Designing a nanobody against ComK

The target is the Staphylococcus competence protein ComK: MTPIAKLLYFKSVIGPENLTISQFTTHQFTYPSTINNTLHYFLETHQKSYTLQIKQARQILKIRKFVPIYVKKDIILFPLKTQRAPIQYYINAHMITGLKSQGPQTIIFFENGFHITN

The starting nanobody, numbered sequentially along its chain: QVQLQESGGGLVQAGGSLRLSCAASGTGYITVNTGWYRQAPGKEREFVAAILITDITKYADSVKGRFTISRDNAKNTVYLQMNSLKPEDTAVYYCAVLVYYPASLSFYEYWGQGTQVTVSS

Predicted structure:
Amino acid sequence: MTPIAKLLYFKSVIGPENLTISQFTTHQFTYPSTINNTLHYFLETHQKSYTLQIKQARQILKIRKFVPIYVKKDIILFPLKTQRAPIQYYINAHMITGLKSQGPQTIIFFENGFHITN
Amino acid sequence: QVQLQESGGGLVQAGGSLRLSCAASGTGYITVNTGWYRQAPGKEREFVAAILITDITKYADSVKGRFTISRDNAKNTVYLQMNSLKPEDTAVYYCAVLVYYPASLSFYEYWGQGTQVTVSS
């Protein structure tokens, strides 16, 4: 039986070149682009408009800044603030299984034992 | 802050039913997941059921077909309907809520204090 790839998160890699890592349960892919451009592309591949999804979410949540992005039933991407700006992560909340505090840090757990520390 | 009010526990005979409630208070957050967990004496806490923001539900194998998780958005309350209860279901049941704060772009997890469910033979 072949494992099914499920998206966990996008991560911005800060450096001389803007790179975005997409992390799946089965593999990782690196886009040679900013996280915002990568999200635009990702939404287009799912027949969605980034601008429309943002507008709808802002209207529903009645906020003007960063909002969660609905892609499909098992992919809803939440921006995560880190100590650094700009936003470094968009997290697929569908895949979160729990949180844990470890000193000043929060560990976010995903299915299949994956985690990130924020 | 989010405050959770759990209710509906108690003593019931085997084969009976109980309905647990988890009401969440507060503003400024989005509820991402709500789950029920249980812990029997001398055992590790175990997952029972969850309902996600997208209305996908998940159940532990031991409760499938007997327990049903549901949500009333108007009351900001999640329910666990427990039917065909067995002595093995005896445990403290905990509500756990994963929330997201748009203002701080962060996730938090809140746990209830627990409610005792006792199933007698």
């Amino acid at each position: 039986m072949t494992p099914i790839a499920k998206l966990l998160y996008f991560k911005s890699v800060i450096g001389p070149e803007n790179l975005t890592i997409s992390q799946f349960t089965t593999h990782q892919f690196t886009y040679p682009s900013t996280i915002n451009n990568t999200l635009h592309y990702f939404l287009e591949t799912h027949q969605k408009s980034y601008t429309l999804q943002i507008k709808q979410a802002r209207q529903i949540l009645k906020i003007r800044k960063f909002v969660p992005i609905y892609v499909k039933k098992d992919i809803i991407l939440f921006p995560l603030k880190t100590q650094r700006a700009p936003i470094q992560y968009y997290i697929n909340a569908h895949m979160i299984t729990g949180l844990k505090s470890q000193g000043p840090q929060t560990i976010i757990f995903f299915e299949n034992g994956f985690h990130i520390t924020n | 802050q989010v405050q959770l009010q759990e209710s509906g526990g108690g003593l019931v005979q085997a084969g009976g039913s109980l309905r647990l409630s988890c009401a969440a208070s507060g503003t400024g957050y989005i509820t991402v997941n709500t789950g029920w967990y249980r812990q029997a004496p001398g055992k590790e806490r175990e997952f029972v059921a969850a309902i996600l923001i997208t209305d996908i539900t998940k159940y532990a194998d031991s409760v499938k077909g007997r327990f049903t998780i549901s949500r009333d958005n108007a009351k900001n309350t999640v329910y666990l309907q427990m039917n065909s209860l067995k002595p093995e279901d005896t445990a403290v049941y905990y509500c756990a809520v994963l929330v997201y704060y748009p203002a701080s772009l962060s996730f938090y997890e809140y746990w209830g204090q627990g409610t005792q469910v006792t199933v007698s033979s």

All structures and binding changes here come from computation, not from experiment.

What does L105D do? The binder's L105, in CDR3, lies against target F66, K81 and I87 and shares a backbone hydrogen bond with K81.

Prediction: This candidate is expected to be a far weaker binder than the starting design, which stays. It cannot be placed reliably, perhaps because a charge suits this partly hydrophobic patch poorly.

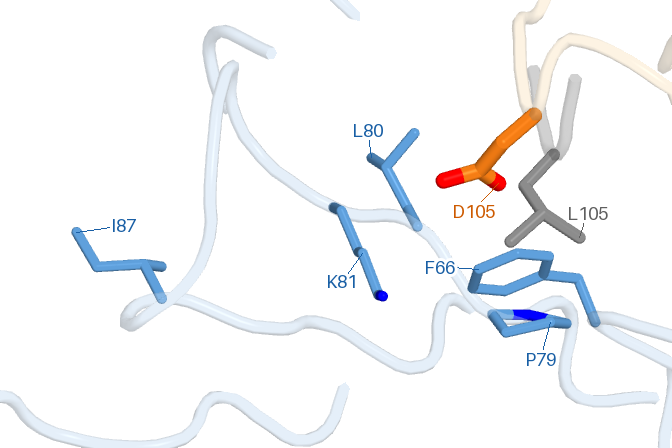
L105D near target F66, K81 and I87, with the old side chain gray, the new one orange and target residues blue. Here and below, any dashes link polar atoms that lie close in one sampled model; the text follows the consensus of the predictions, so the two can differ.

How does L98F fare, replacing a CDR3 leucine that touches target I96 and L99?

Prediction: The mutation is predicted to impair binding. The ring meets target T97, G98 and L99 but leaves I96, suggesting that leucine's shape fits better.

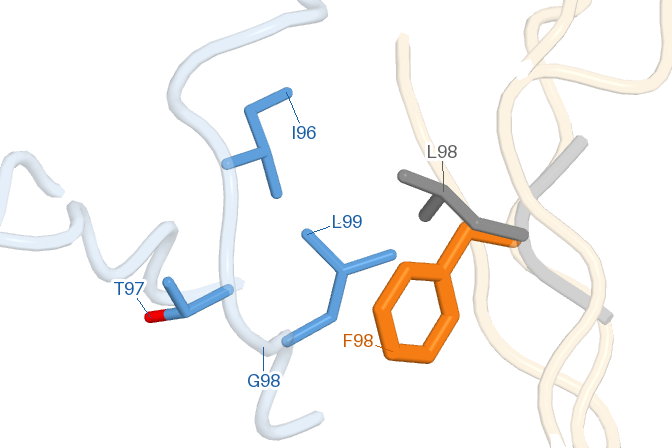
L98F beside target I96 through L99.

What about S106Y with F107G? In CDR3, S106 grazes target L80, while F107 nestles among target F78, L80, I91, I96 and L99.

Prediction: A much weaker binder is expected, and no dependable complex emerges. Removing the ring from that hydrophobic cluster is a plausible cause, though the tyrosine may contribute.

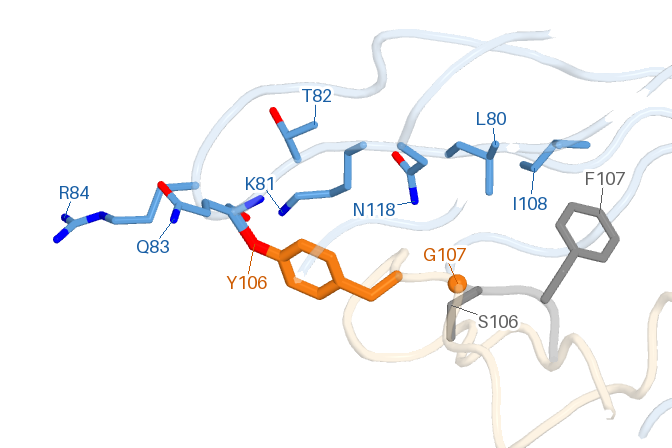
S106Y and F107G near target L80, K81 and I108.

In CDR2, I53 touches target I76 and K58 forms a salt bridge with target E111. What follows from I53L with K58Y?

Prediction: The pair is predicted to impair binding severely, leaving the nanobody's placement uncertain. Tyrosine cannot make the salt bridge, but neither mutation is tested alone.

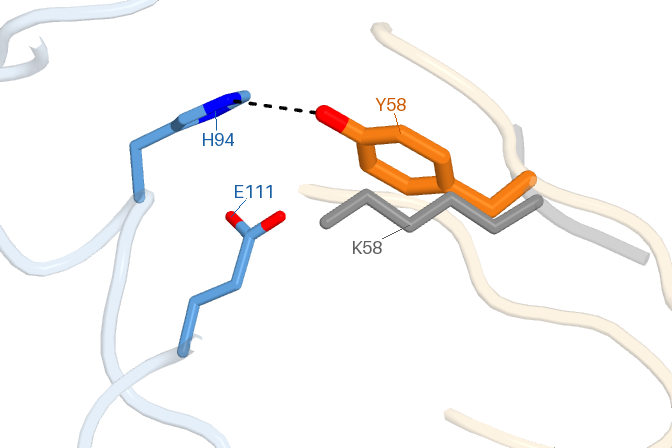
K58Y near target H94 and E111.

What happens with N33R and I56A? N33, in CDR1, brushes target I96, and I56, in CDR2, rests on target K73 and H94.

Prediction: Binding is predicted to improve, and this becomes the best design so far. R33 reaches target T97, A56 keeps only target K73, and binder Y37 gains a hydrogen bond to the T97 backbone. Better engagement of that strand may explain the gain, which belongs to the pair.

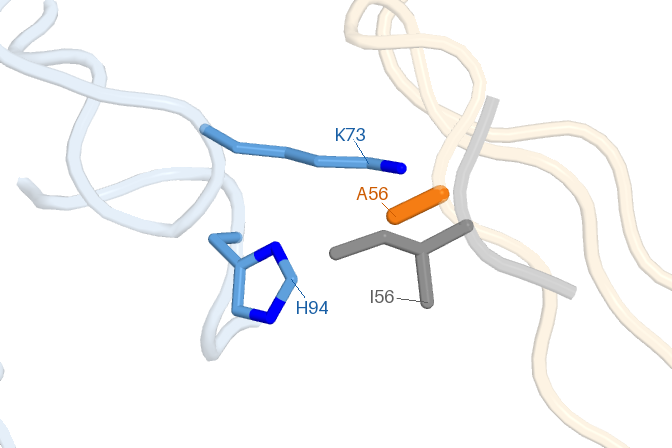
I56A beside target K73 and H94.

How does adding L98Y and S104Y compare? The binder's L98 contacts target I96 and L99, while S104 skims target K81.

Prediction: This candidate is expected to be a weaker binder than the best design so far. Y104 remains peripheral. Y98 hydrogen bonds to the backbone of target T97 but, like phenylalanine, loses I96, again hinting that a ring fits poorly.

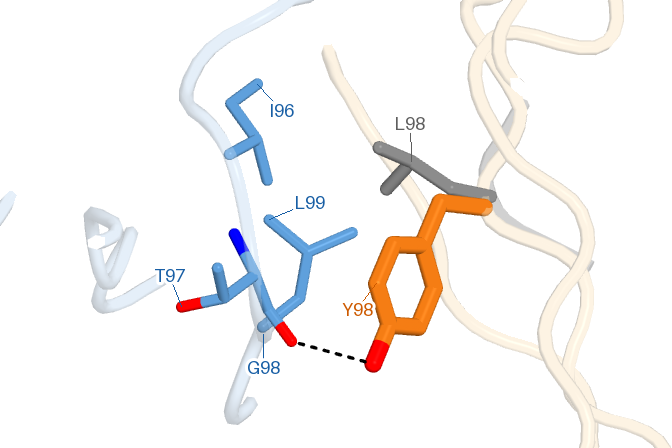
L98Y beside target I96 through L99.

What does F107G do alone, removing the ring that sits against target F78, L80, I96 and L99?

Prediction: It is predicted to impair binding. Glycine only grazes target L80, L99 and T106, so lost hydrophobic burial is the likely cost.

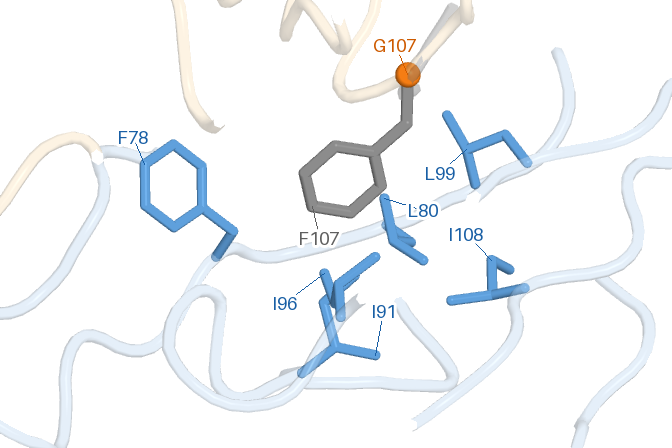
F107G among target F78, L80, I96 and L99.

And R33T with F107V, changing the arginine against target T97 and that same ring?

Prediction: The expected result is a far weaker binder. T33 makes no lasting contact, and V107 touches target L99 and I108 but misses F78 and L80. Both side chains may be too short.

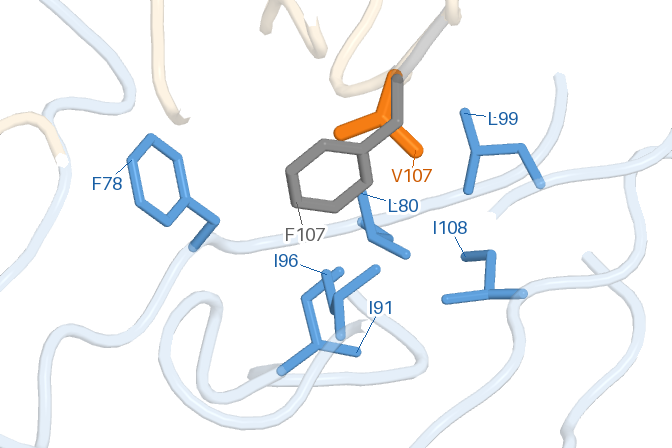
F107V among target F78, L80, L99 and I108.

What comes of Y108F, at a CDR3 position that just brushes target L99?

Prediction: Predicted binding is essentially unchanged, and tyrosine stays. Phenylalanine makes the same glancing contact, so the hydroxyl seems unimportant.

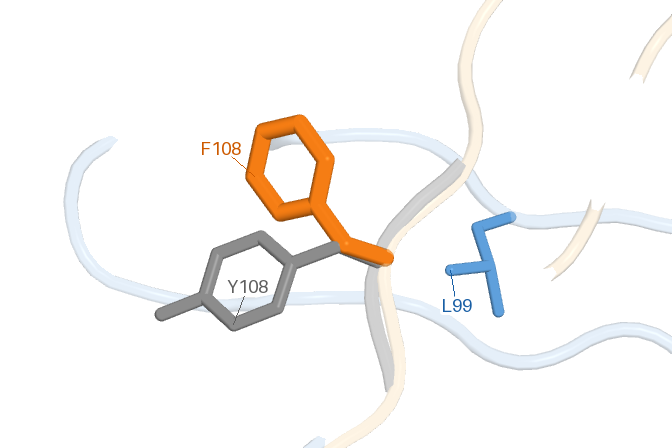
Y108F beside target L99.

How do T54V and F107Y fare? The binder's T54 touches target Y70, K73 and I76 and hydrogen bonds to the K73 backbone, while F107 occupies the hydrophobic cluster.

Prediction: Binding is expected to stay about level, and neither mutation is kept. V54 loses its hydrogen bond. Y107 still meets target F78 and L80 and bonds to the P79 backbone, while binder Y100 loses its own bond there. Gains and losses may cancel.

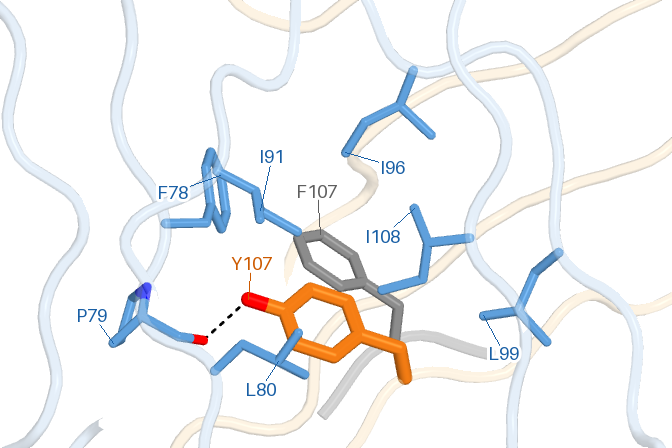
F107Y near target F78, P79, L80 and I91.

What about V32M, lengthening a CDR1 side chain that rests on target F78?

Prediction: A weaker binder is expected. Methionine adds target A93, but binder Y37 and K58 lose hydrogen bonds to the target's backbone. The extra bulk may nudge other residues out of place.

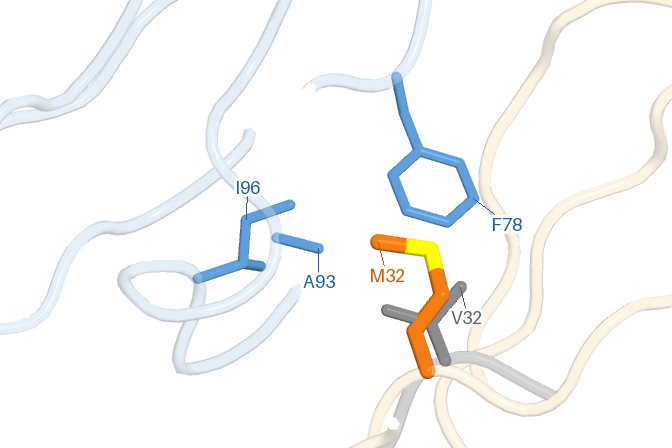
V32M near target F78, A93 and I96.

The binder's K58 now bonds to the backbone of target H94 besides pairing with E111, and S104 skims target K81. What do K58G and S104A do?

Prediction: They are predicted to impair binding greatly. Neither new residue holds a contact, and the nanobody shifts on the target. Losing lysine's polar interactions is the likelier cause.

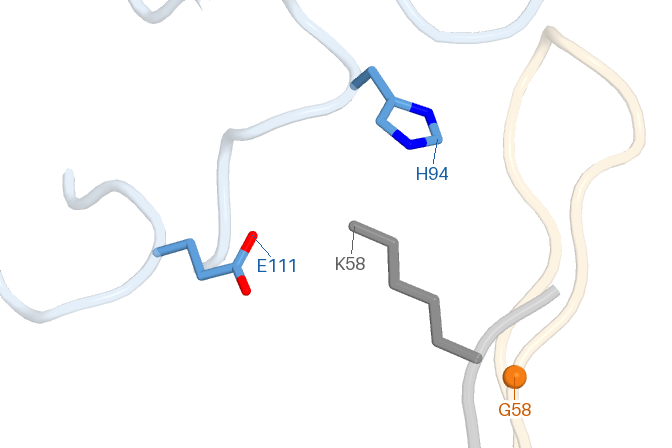
K58G near target H94 and E111.

What is the effect of Y100V? This CDR3 tyrosine lies against target F78 and P79 and hydrogen bonds to the P79 backbone.

Prediction: This candidate is expected to be a far weaker binder, with no trustworthy placement. Valine is probably too short to cover the same surface, and its side chain cannot hydrogen bond.

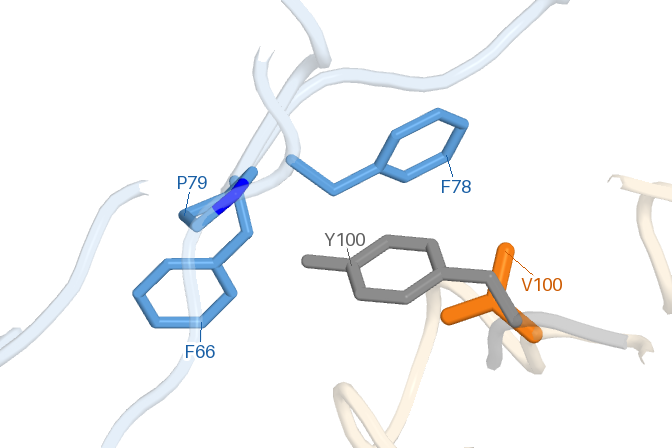
Y100V near target F66, F78 and P79.

How about K58H with L105I? The lysine engages target H94 and E111, and the leucine touches target F66 and K81.

Prediction: Together they are predicted to impair binding. I105 adds target P79 and L80, but H58 hardly reaches E111. Shorter and mostly uncharged, histidine seems a poor substitute in a salt bridge.

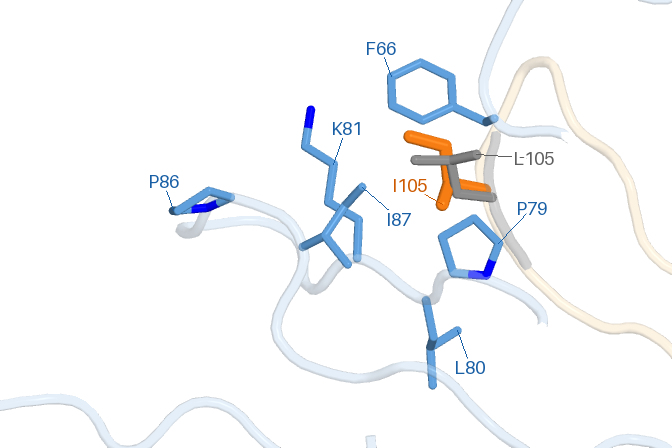
L105I near target F66, P79, L80 and K81.

What does L105I do alone, replacing the leucine against target F66 and K81?

Prediction: It is predicted to improve binding and joins the best design so far. Isoleucine again adds target P79 and L80, apparently outweighing the loss here of the backbone hydrogen bond with K81. This points to K58H as the previous candidate's liability.

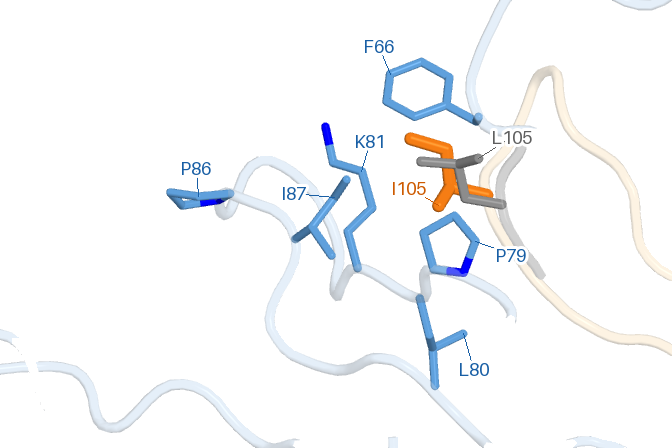
L105I beside target F66 and P79 through K81.

What follows from K58R with I105G? The lysine contacts target H94 and E111, and the isoleucine covers target F66, P79, L80 and K81.

Prediction: A stronger binder is expected, and both mutations carry forward. R58 keeps the salt bridge, while G105 gives up side-chain packing and regains the backbone bond with target K81. Binder I30 and I53 now meet target F78. Arginine's reach or glycine's flexibility may let the interface resettle, but their effects cannot be separated.

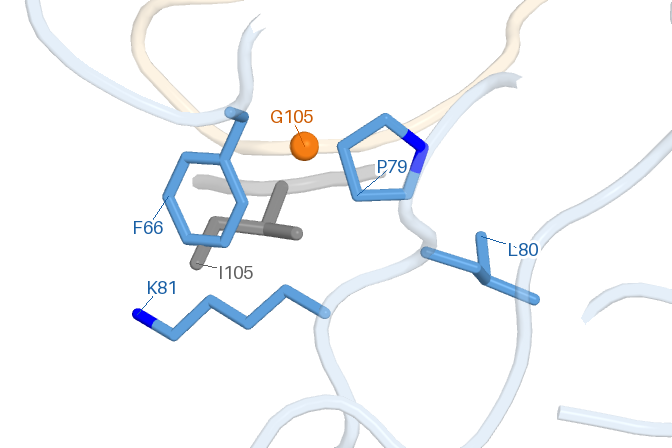
I105G near target F66, P79, L80 and K81.

How do L98M and Y100L compare? The binder's L98 touches target I96, G98 and L99, while Y100 lies on target F78 and P79 and bonds to the backbones of F66 and P79.

Prediction: The pair is predicted to impair binding sharply. M98 preserves leucine's contacts, whereas L100 retains only target F78 and loses the hydrogen bonds, making position 100 the likelier cause.

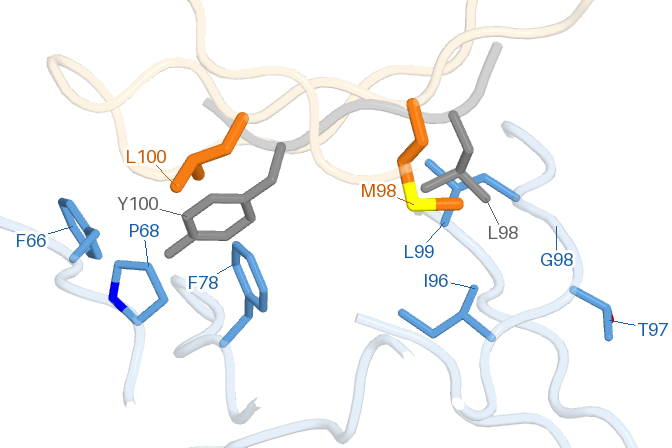
L98M and Y100L near target F66, F78, I96 and L99.

What about Y108W with E109N? In CDR3, Y108 grazes target L99, and E109 rests against it and bonds to its backbone.

Prediction: Little change in binding is expected, and neither is adopted. W108 stays marginal, and N109 touches target L99 without the hydrogen bond, suggesting that this edge is tolerant.

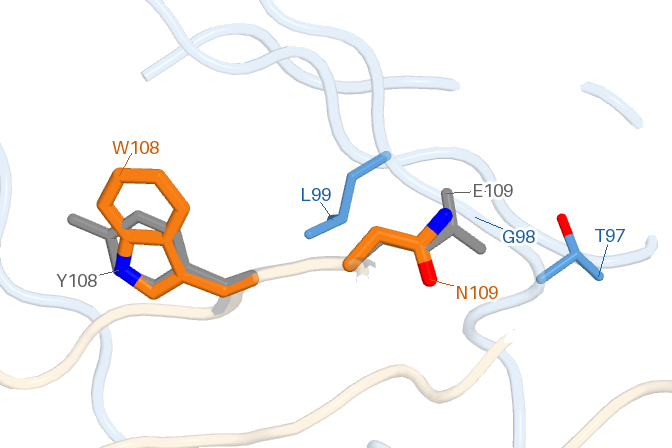
Y108W and E109N beside target T97, G98 and L99.

What happens with L52I and G105V? The binder's L52 touches target H94, and G105 shares a backbone bond with target K81.

Prediction: Predicted binding holds about steady, so the best design so far stands. Both interactions persist, and valine adds packing against target F66 and P79 through K81. The contacts do not explain why that brings no gain.

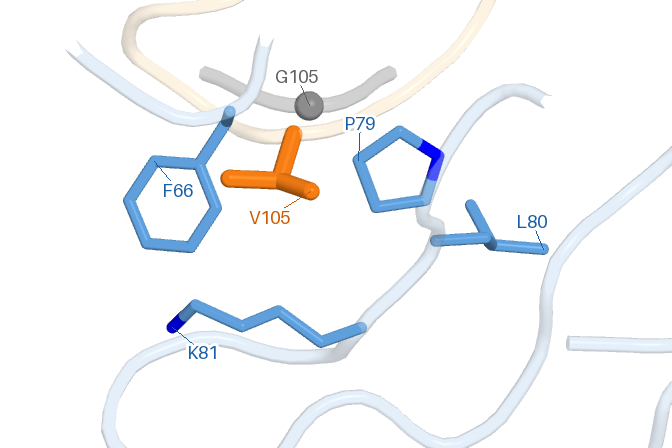
G105V near target F66, P79, L80 and K81.

The best design overall carries N33R, I56A, K58R and L105G and is expected to be a far stronger binder than the start: QVQLQESGGGLVQAGGSLRLSCAASGTGYITVRTGWYRQAPGKEREFVAAILITDATRYADSVKGRFTISRDNAKNTVYLQMNSLKPEDTAVYYCAVLVYYPASGSFYEYWGQGTQVTVSS

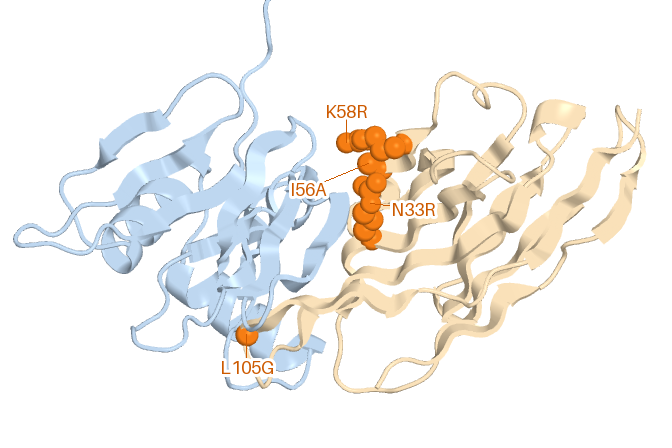
The final complex, with the target pale blue, the binder pale orange and side chains that differ from the start as orange spheres.

Against ComK, the predictions favor a binder whose CDR3 combines hydrophobic packing with hydrogen bonds to the target's backbone. They favor tyrosine at 100 against target F78 and P79, an aromatic ring at 107 in the cluster around target F78 and L80, and leucine over a ring at 98. In CDR2, they favor lysine or arginine at 58 to pair with target E111. Arginine at 33, reaching target T97, is favored together with alanine at 56.

Binder position 105 accommodates glycine or an aliphatic side chain, and 108 and 109 appear forgiving. The predictions argue against aspartate at 105, methionine at 32, smaller side chains at 100 or 107, and losing the positive charge at 58.